The target is a UPF0033 domain-containing protein from Geoglobus.

Target sequence: MRVIDLRGQKCMNHILKLEKEFRDAGEVFAAITDDESAIYDIPVWASSKGIEILEIRREGGLLKFLMRK

Starting nanobody, numbered sequentially: QVQLQESGGGLVQAGGSLRLSCAASGRTSGIIITGWFRKAPGKEREFVAAIDVRRGSTYYADSVKGRFAFSRDNAKNTVYLQMNSLKPEDTAVYYCVAKALIRLDDTVFRLYNYWGQGTQVTVSS

Structure prediction before any mutation:
Amino acid sequence: MRVIDLRGQKCMNHILKLEKEFRDAGEVFAAITDDESAIYDIPVWASSKGIEILEIRREGGLLKFLMRK
Amino acid sequence: QVQLQESGGGLVQAGGSLRLSCAASGRTSGIIITGWFRKAPGKEREFVAAIDVRRGSTYYADSVKGRFAFSRDNAKNTVYLQMNSLKPEDTAVYYCVAKALIRLDDTVFRLYNYWGQGTQVTVSS
Repeated sequence: MRVIDLRGQKCMNHILKLEKEFRDAGEVFAAITDDESAIYDIPVWASSKGIEILEIRREGGLLKFLMRK
Repeated sequence: QVQLQESGGGLVQAGGSLRLSCAASGRTSGIIITGWFRKAPGKEREFVAAIDVRRGSTYYADSVKGRFAFSRDNAKNTVYLQMNSLKPEDTAVYYCVAKALIRLDDTVFRLYNYWGQGTQVTVSS
């Protein structure tokens, strides 16, 4: 399973990186980020792409999103 | 927990306009996204428009940009989709969707989807 590392990216930049990199990911993929705004931003992005969010975890200052295309 | 009621669908000639409404009731406090999807015969359900409830940012599918406008009335827990310059290709059942972010414990969140029953929009040539 591909894990897209968005650490160090803020707001628009983490979405831009996610948009570029999810195309090469398999049907199920994950993203990790240290930006708390992602709790809202990634679900909005996923919704616009028809991507299902299977799970969201907060661990050690990170948010991890498990997604399916 | 969340009930969505669509209205405003109907039959209209190409070039015409319709305004869809979606009223939310029930446990609405966790909703972070409200939006519209559509399903046409022989096609998969497609994204139309959404609003980030907390920030107010709106998002549109490329096929409707410039023609459709999303708005909301927070006092009534209602969102609207103003559809202008309608084309026969816009014919579909339009569904309102609400997505609620629920914290299950200190570590885990879940995103729940609530769908309305759908309203038919038919655009004649």

All structures and binding effects described here are computed estimates that await experimental confirmation.

For the Tyr59Asn/Leu101Gly/Asp106Pro variant, the predicted strength of binding shrinks sharply. In the starting binder, Tyr59 rests against the target's Val44 and Leu101 against its Ile39, while Asp106 has no consistent partner. The variant cannot be placed reliably on the target. Removing two hydrophobic contacts and constraining CDR3 with proline could all contribute, and the starting binder remains the working design.

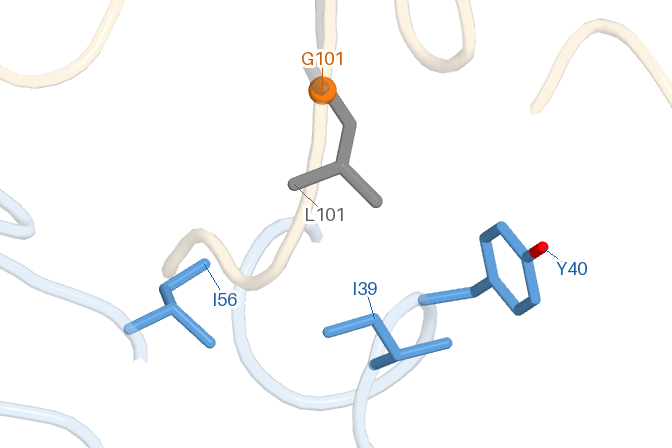
Leu101Gly, overlaid on the starting pose near target Ile39, Tyr40 and Ile56, with the old side chain gray, the new orange and target residues blue. These views use one predicted model apiece and draw its polar contacts as dashes; the discussion ignores those that don't recur across predictions.

If Ile32Leu/Arg55Lys/Leu111Phe is introduced into the binder, binding is predicted to weaken. Leu32 keeps the contacts with target Tyr40 and Pro43, Lys55 keeps the salt bridge to target Asp41, and Phe111 reaches target Pro43 as well as Ile53. However, binder Ile33 loses target Pro43 and framework Phe47 loses target Ser48, suggesting that these conservative substitutions together disturb the fit.

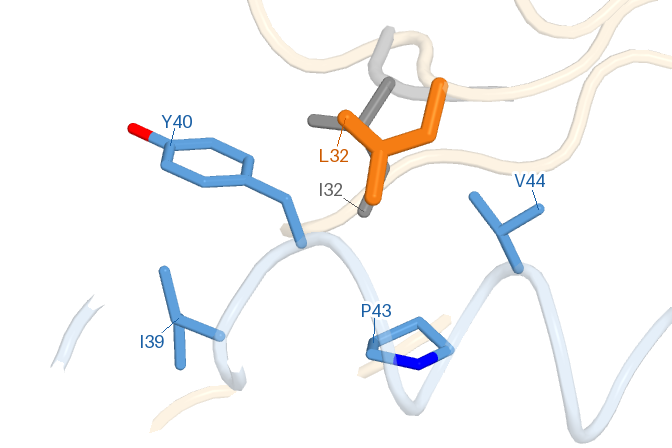
Ile32Leu beside target Tyr40 and Pro43.

Asp105Arg is expected to weaken binding. Asp105, in CDR3, has no stable contact with the target, yet reversing its charge leaves the complex without a dependable pose. Direct contacts do not explain this, although an effect on loop shape or overall charge is possible.

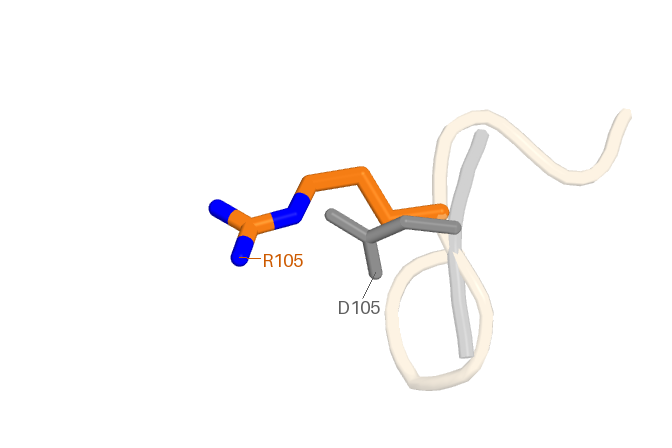
Asp105Arg, with no target residue close enough to show.

The predicted affinity of Asp52Ser/Thr107Gly/Asn113Asp is improved, and this variant becomes the working design. In CDR2, Asp52 lies close to the similarly charged target Asp41, whereas neutral Ser52 hydrogen-bonds to the backbone of target Tyr40. Binder Arg54 and Arg55 also gain contacts with Tyr40. Gly107 preserves the backbone hydrogen bond to target Arg58, and position 113 stays out of contact. Relief of charge repulsion is a plausible cause, though this variant cannot separate the three substitutions.

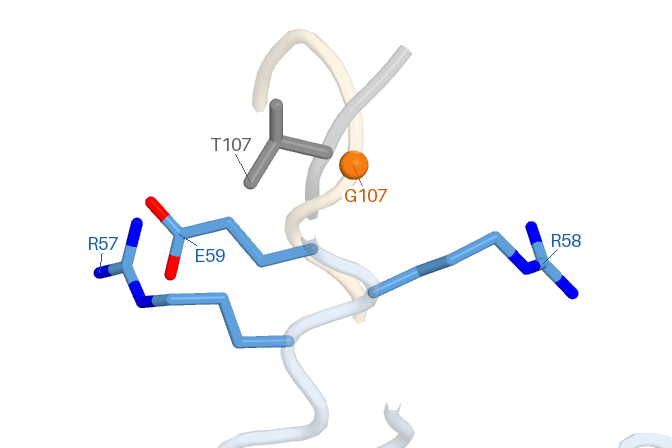
Thr107Gly beside target Arg57, Arg58 and Glu59.

For the Leu104Val/Phe109Tyr variant, the modelled strength of binding grows, and both substitutions are carried forward. Tyr109 retains the backbone hydrogen bond to target Ile56 and the packing against target Arg58. It loses packing against Ile56 but adds a hydrogen bond to Arg58, presumably through its hydroxyl. Binder Arg110 gains a salt bridge to target Glu55. Position 104 makes no lasting contact, so Tyr109 is the likelier contributor.

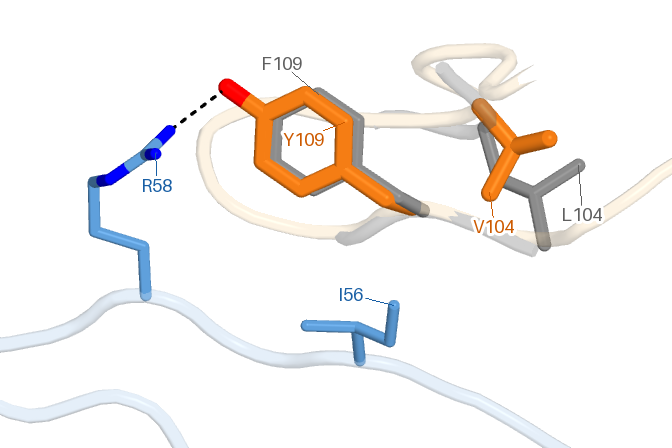
Phe109Tyr and Leu104Val, with target Ile56 and Arg58.

If Ile33Val is introduced, predicted binding stays about the same. Both side chains at this CDR1 position sit against the target's helical residues Pro43 and Val44, so the extra carbon of isoleucine appears dispensable. The working design keeps Ile33.

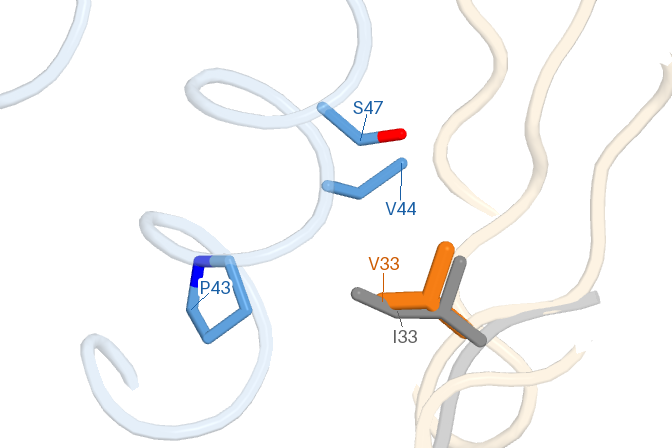
Ile33Val beside target Pro43, Val44 and Ser47.

Ile51Leu/Ser57Arg is expected to leave binding essentially as is, and is not adopted. Leu51 gives up a marginal contact with target Val44, while Arg57 reaches target Met12, where serine had no partner. Binder Tyr109 loses its side-chain contacts with target Arg58, so gains and losses may cancel.

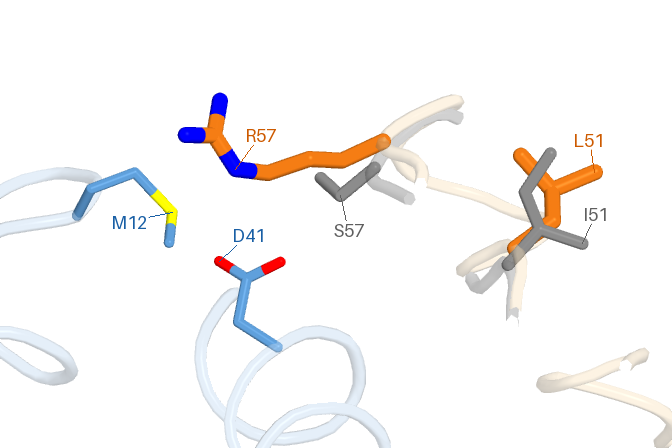
Ser57Arg and Ile51Leu, with target Met12 and Asp41.

The predicted affinity of Gly107Tyr/Tyr109Asp is severely compromised. Both CDR3 positions keep their backbone hydrogen bonds, and Asp109 even forms a salt bridge with target Arg58. However, the aromatic packing against Arg58 disappears, binder Val108 loses target Arg57, and binder Arg103 approaches the likewise positive Arg58. The new ion pair apparently cannot offset these changes.

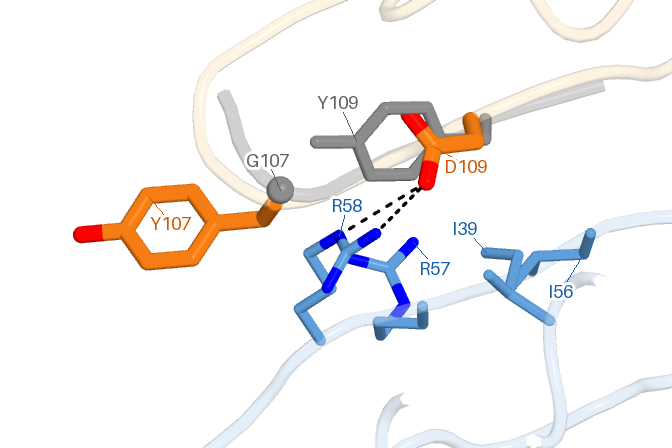
Tyr109Asp and Gly107Tyr, with target Ile56, Arg57 and Arg58.

For the Ile102Val variant, the predicted strength of binding persists. Neither residue at this CDR3 position touches the target consistently, which fits the tolerance of a small trim. The working design is unchanged.

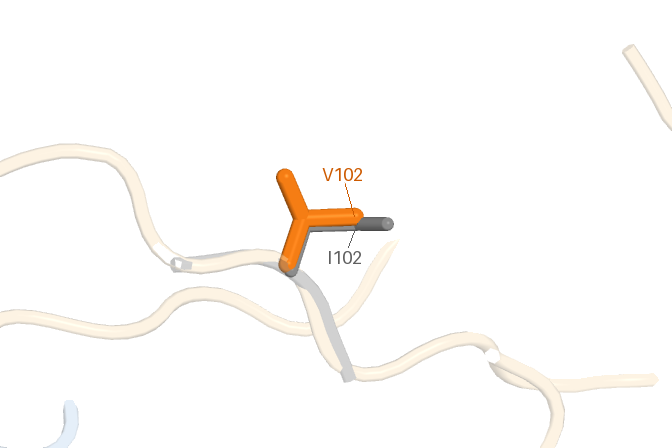
Ile102Val, with no target residue within drawing distance.

If Tyr59Phe/Val108Phe/Arg110Leu is introduced, binding is expected to weaken. Phe59 covers target Val44, Trp45 and Ser48 as tyrosine does, and Phe108 lies against target Glu55 and Arg57 as valine does. Leu110 replaces the salt bridge to Glu55 with simple packing. Lost polar groups or added bulk at 108 may be responsible, but their effects cannot be separated.

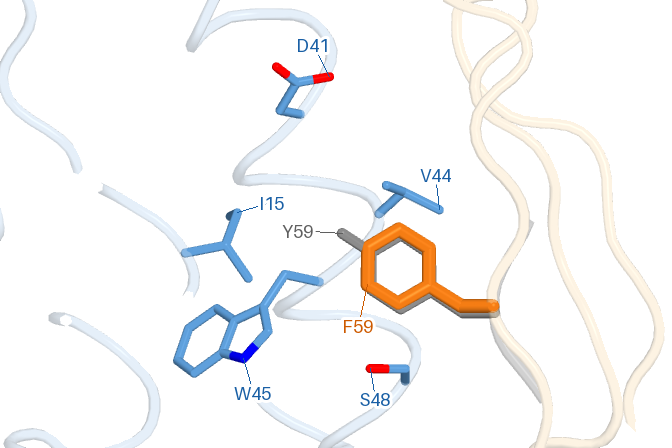
Tyr59Phe beside target Val44, Trp45 and Ser48.

Ser52Asp is expected to weaken binding greatly. Restoring the starting residue removes the hydrogen bond to the backbone of target Tyr40 and returns a negative charge to the vicinity of target Asp41. Binder Arg55 also loses its packing against both residues. This single substitution shows how much the working design depends on Ser52, probably because a small, neutral hydrogen-bond donor suits a site beside a carboxylate.

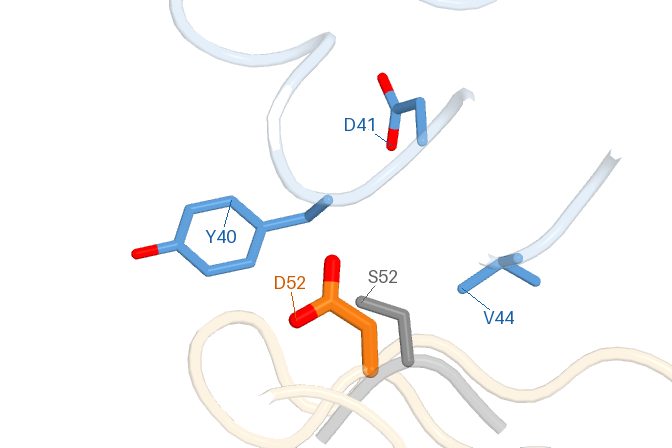
Ser52Asp beside target Tyr40, Asp41 and Val44.

The modelled affinity of Ile33Tyr/Ile51Phe/Arg54Asp is compromised. Tyr33 keeps target Pro43 and Val44 and adds a hydrogen bond to target Ser47, while Phe51 finds no partner. Asp54 still touches target Tyr40 but lacks arginine's hydrogen bond to it, and the bridge from binder Arg110 to target Glu55 is lost. An acidic residue in the loop facing target Asp41 may again be unfavorable.

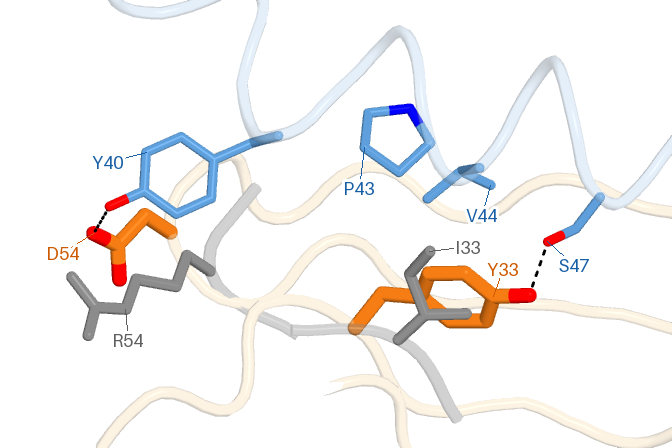
Ile33Tyr and Arg54Asp, with target Tyr40, Pro43, Val44 and Ser47.

For the Ala50Phe/Arg55Tyr/Tyr59Val variant, the computed strength of binding shrinks. Phe50 reaches target Ser47, where alanine only grazes target Val44. However, Tyr55 retains only target Tyr40, giving up the salt bridge to Asp41, and the shorter Val59 no longer reaches target Trp45. Binder Tyr109 also releases target Arg58. The new contact seems insufficient to replace those lost.

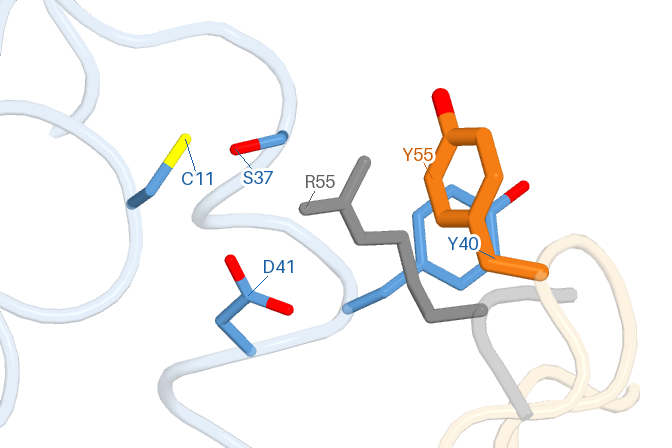
Arg55Tyr beside target Ser37, Tyr40 and Asp41.

If Val108Leu is introduced, binding is predicted to stay about the same, and Val108 is retained. Leucine keeps the contact with target Glu55 but not Arg57, and binder Arg110 loses its salt bridge to Glu55. Neither lost interaction appears essential, perhaps because surface ion pairs compete with water.

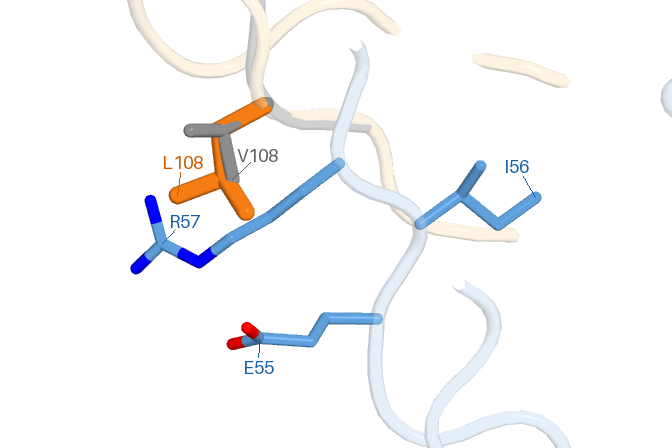
Val108Leu beside target Glu55, Ile56 and Arg57.

Arg55Ser/Gly107Lys/Leu111Phe is expected to weaken binding substantially. Ser55 only brushes target Asp41, losing both the salt bridge and the packing against target Tyr40. Lys107 gains a salt bridge to target Glu59, and Phe111 adds a contact with target Ile56, but binder Ile32, Val108 and Tyr109 each lose an interaction. The additions apparently fail to compensate for the loss of Arg55 and the altered fit.

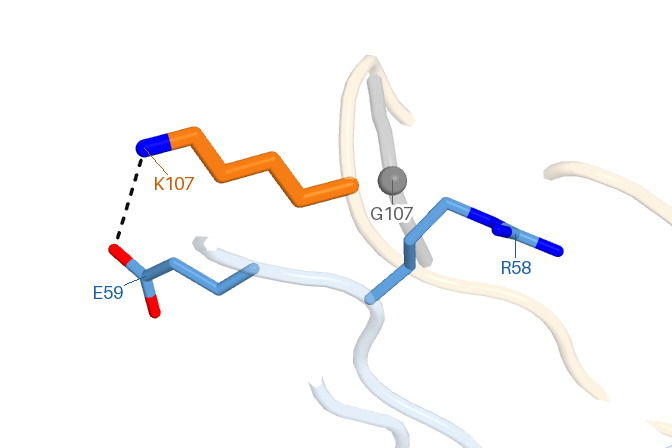
Gly107Lys beside target Arg58 and Glu59.

The predicted affinity of Arg55Tyr/Gly107Tyr/Val108Ile is heavily compromised. Tyr55 lies against target Ser37 and Tyr40 but cannot form a salt bridge with Asp41. Tyr107 keeps its backbone hydrogen bond, Ile108 loses target Glu55, and binder Arg103 moves close to target Arg58. This unfavorable charge pairing appears in both variants containing Tyr107, suggesting that the large ring changes how CDR3 sits.

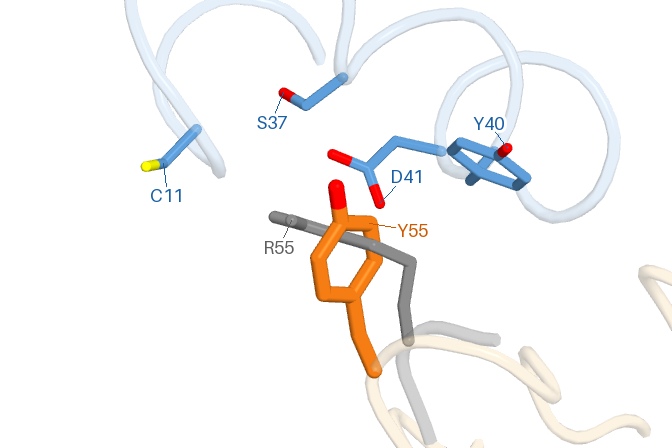
Arg55Tyr with target Cys11, Ser37, Tyr40 and Asp41.

For the Tyr59Ser/Val108Phe variant, the predicted strength of binding declines. Ser59 makes only glancing contact with target Val44 and Ser48 and none with Trp45, while Phe108 keeps valine's partners. New CDR2 contacts, including a hydrogen bond from binder Ser57 to target Asp41, do not make up the difference. Losing the ring is a plausible cause, but Phe108 occurs in both this and the weaker Phe59 variant and may share responsibility.

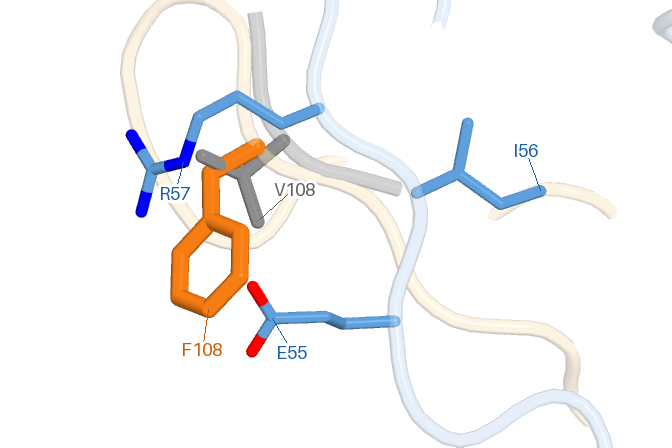
Val108Phe with target Glu55, Ile56 and Arg57.

If Thr58Ile is introduced, binding is predicted to improve, and the substitution joins the working design. Neither residue at this CDR2 position contacts the target consistently, and the bridge from binder Arg110 to target Glu55 is lost. The contacts do not explain the gain, although isoleucine might stabilize the strand carrying binder Tyr59.

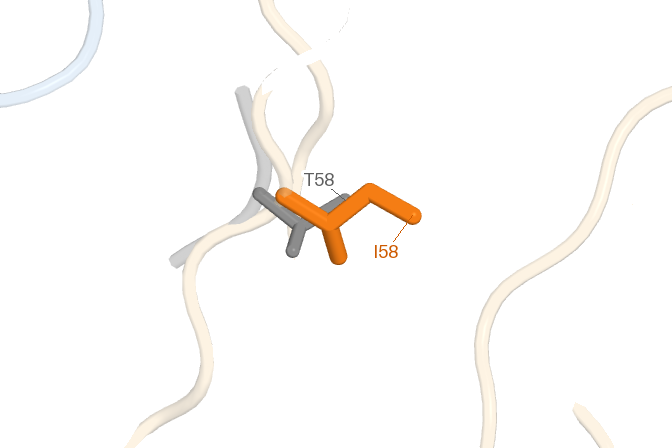
Thr58Ile, with no target residue near enough to draw.

The best design overall carries Asp52Ser/Thr58Ile/Leu104Val/Thr107Gly/Phe109Tyr/Asn113Asp. It has a confidently modelled interface and is predicted to bind far better than the starting nanobody.

Final sequence: QVQLQESGGGLVQAGGSLRLSCAASGRTSGIIITGWFRKAPGKEREFVAAISVRRGSIYYADSVKGRFAFSRDNAKNTVYLQMNSLKPEDTAVYYCVAKALIRVDDGVYRLYDYWGQGTQVTVSS

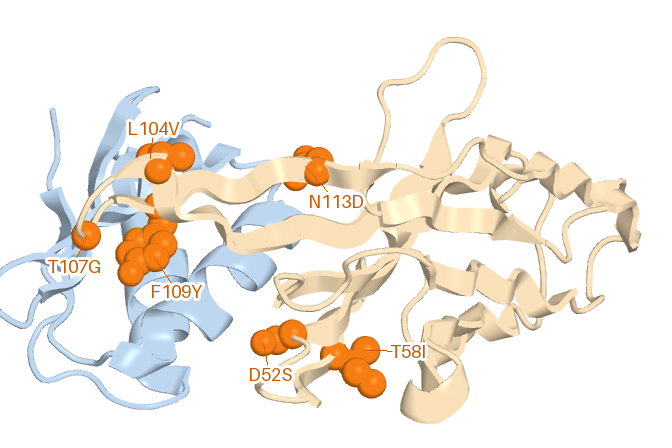
The final complex, with the target pale blue, the binder pale orange and side chains that differ from the start as orange spheres.

The predictions favor a binder that engages two regions of this target. On the helix spanning target Ile39 to Ser48, they favor aliphatic side chains at binder positions 32, 33 and 101, supported by Phe47 and Tyr59. Near target Tyr40 and Asp41, the clearest preference is for small, neutral Ser52, accompanied by Arg54 for packing and Arg55 for the salt bridge.

Along the target strand from Ile53 to Arg58, the predictions favor backbone hydrogen bonds from binder positions 107 and 109, with glycine at 107, a modest aliphatic residue at 108, tyrosine at 109 and leucine at 111. Ile58 in the binder helps without an evident contact, while the Arg110 salt bridge appears optional.

Aspartate at binder position 52 and arginine at 105 are each disfavored on their own. Replacing the binder's Arg55 or Tyr59, or placing a large residue at 107, also accompanies weaker predicted binding every time, although these substitutions occur only in combinations.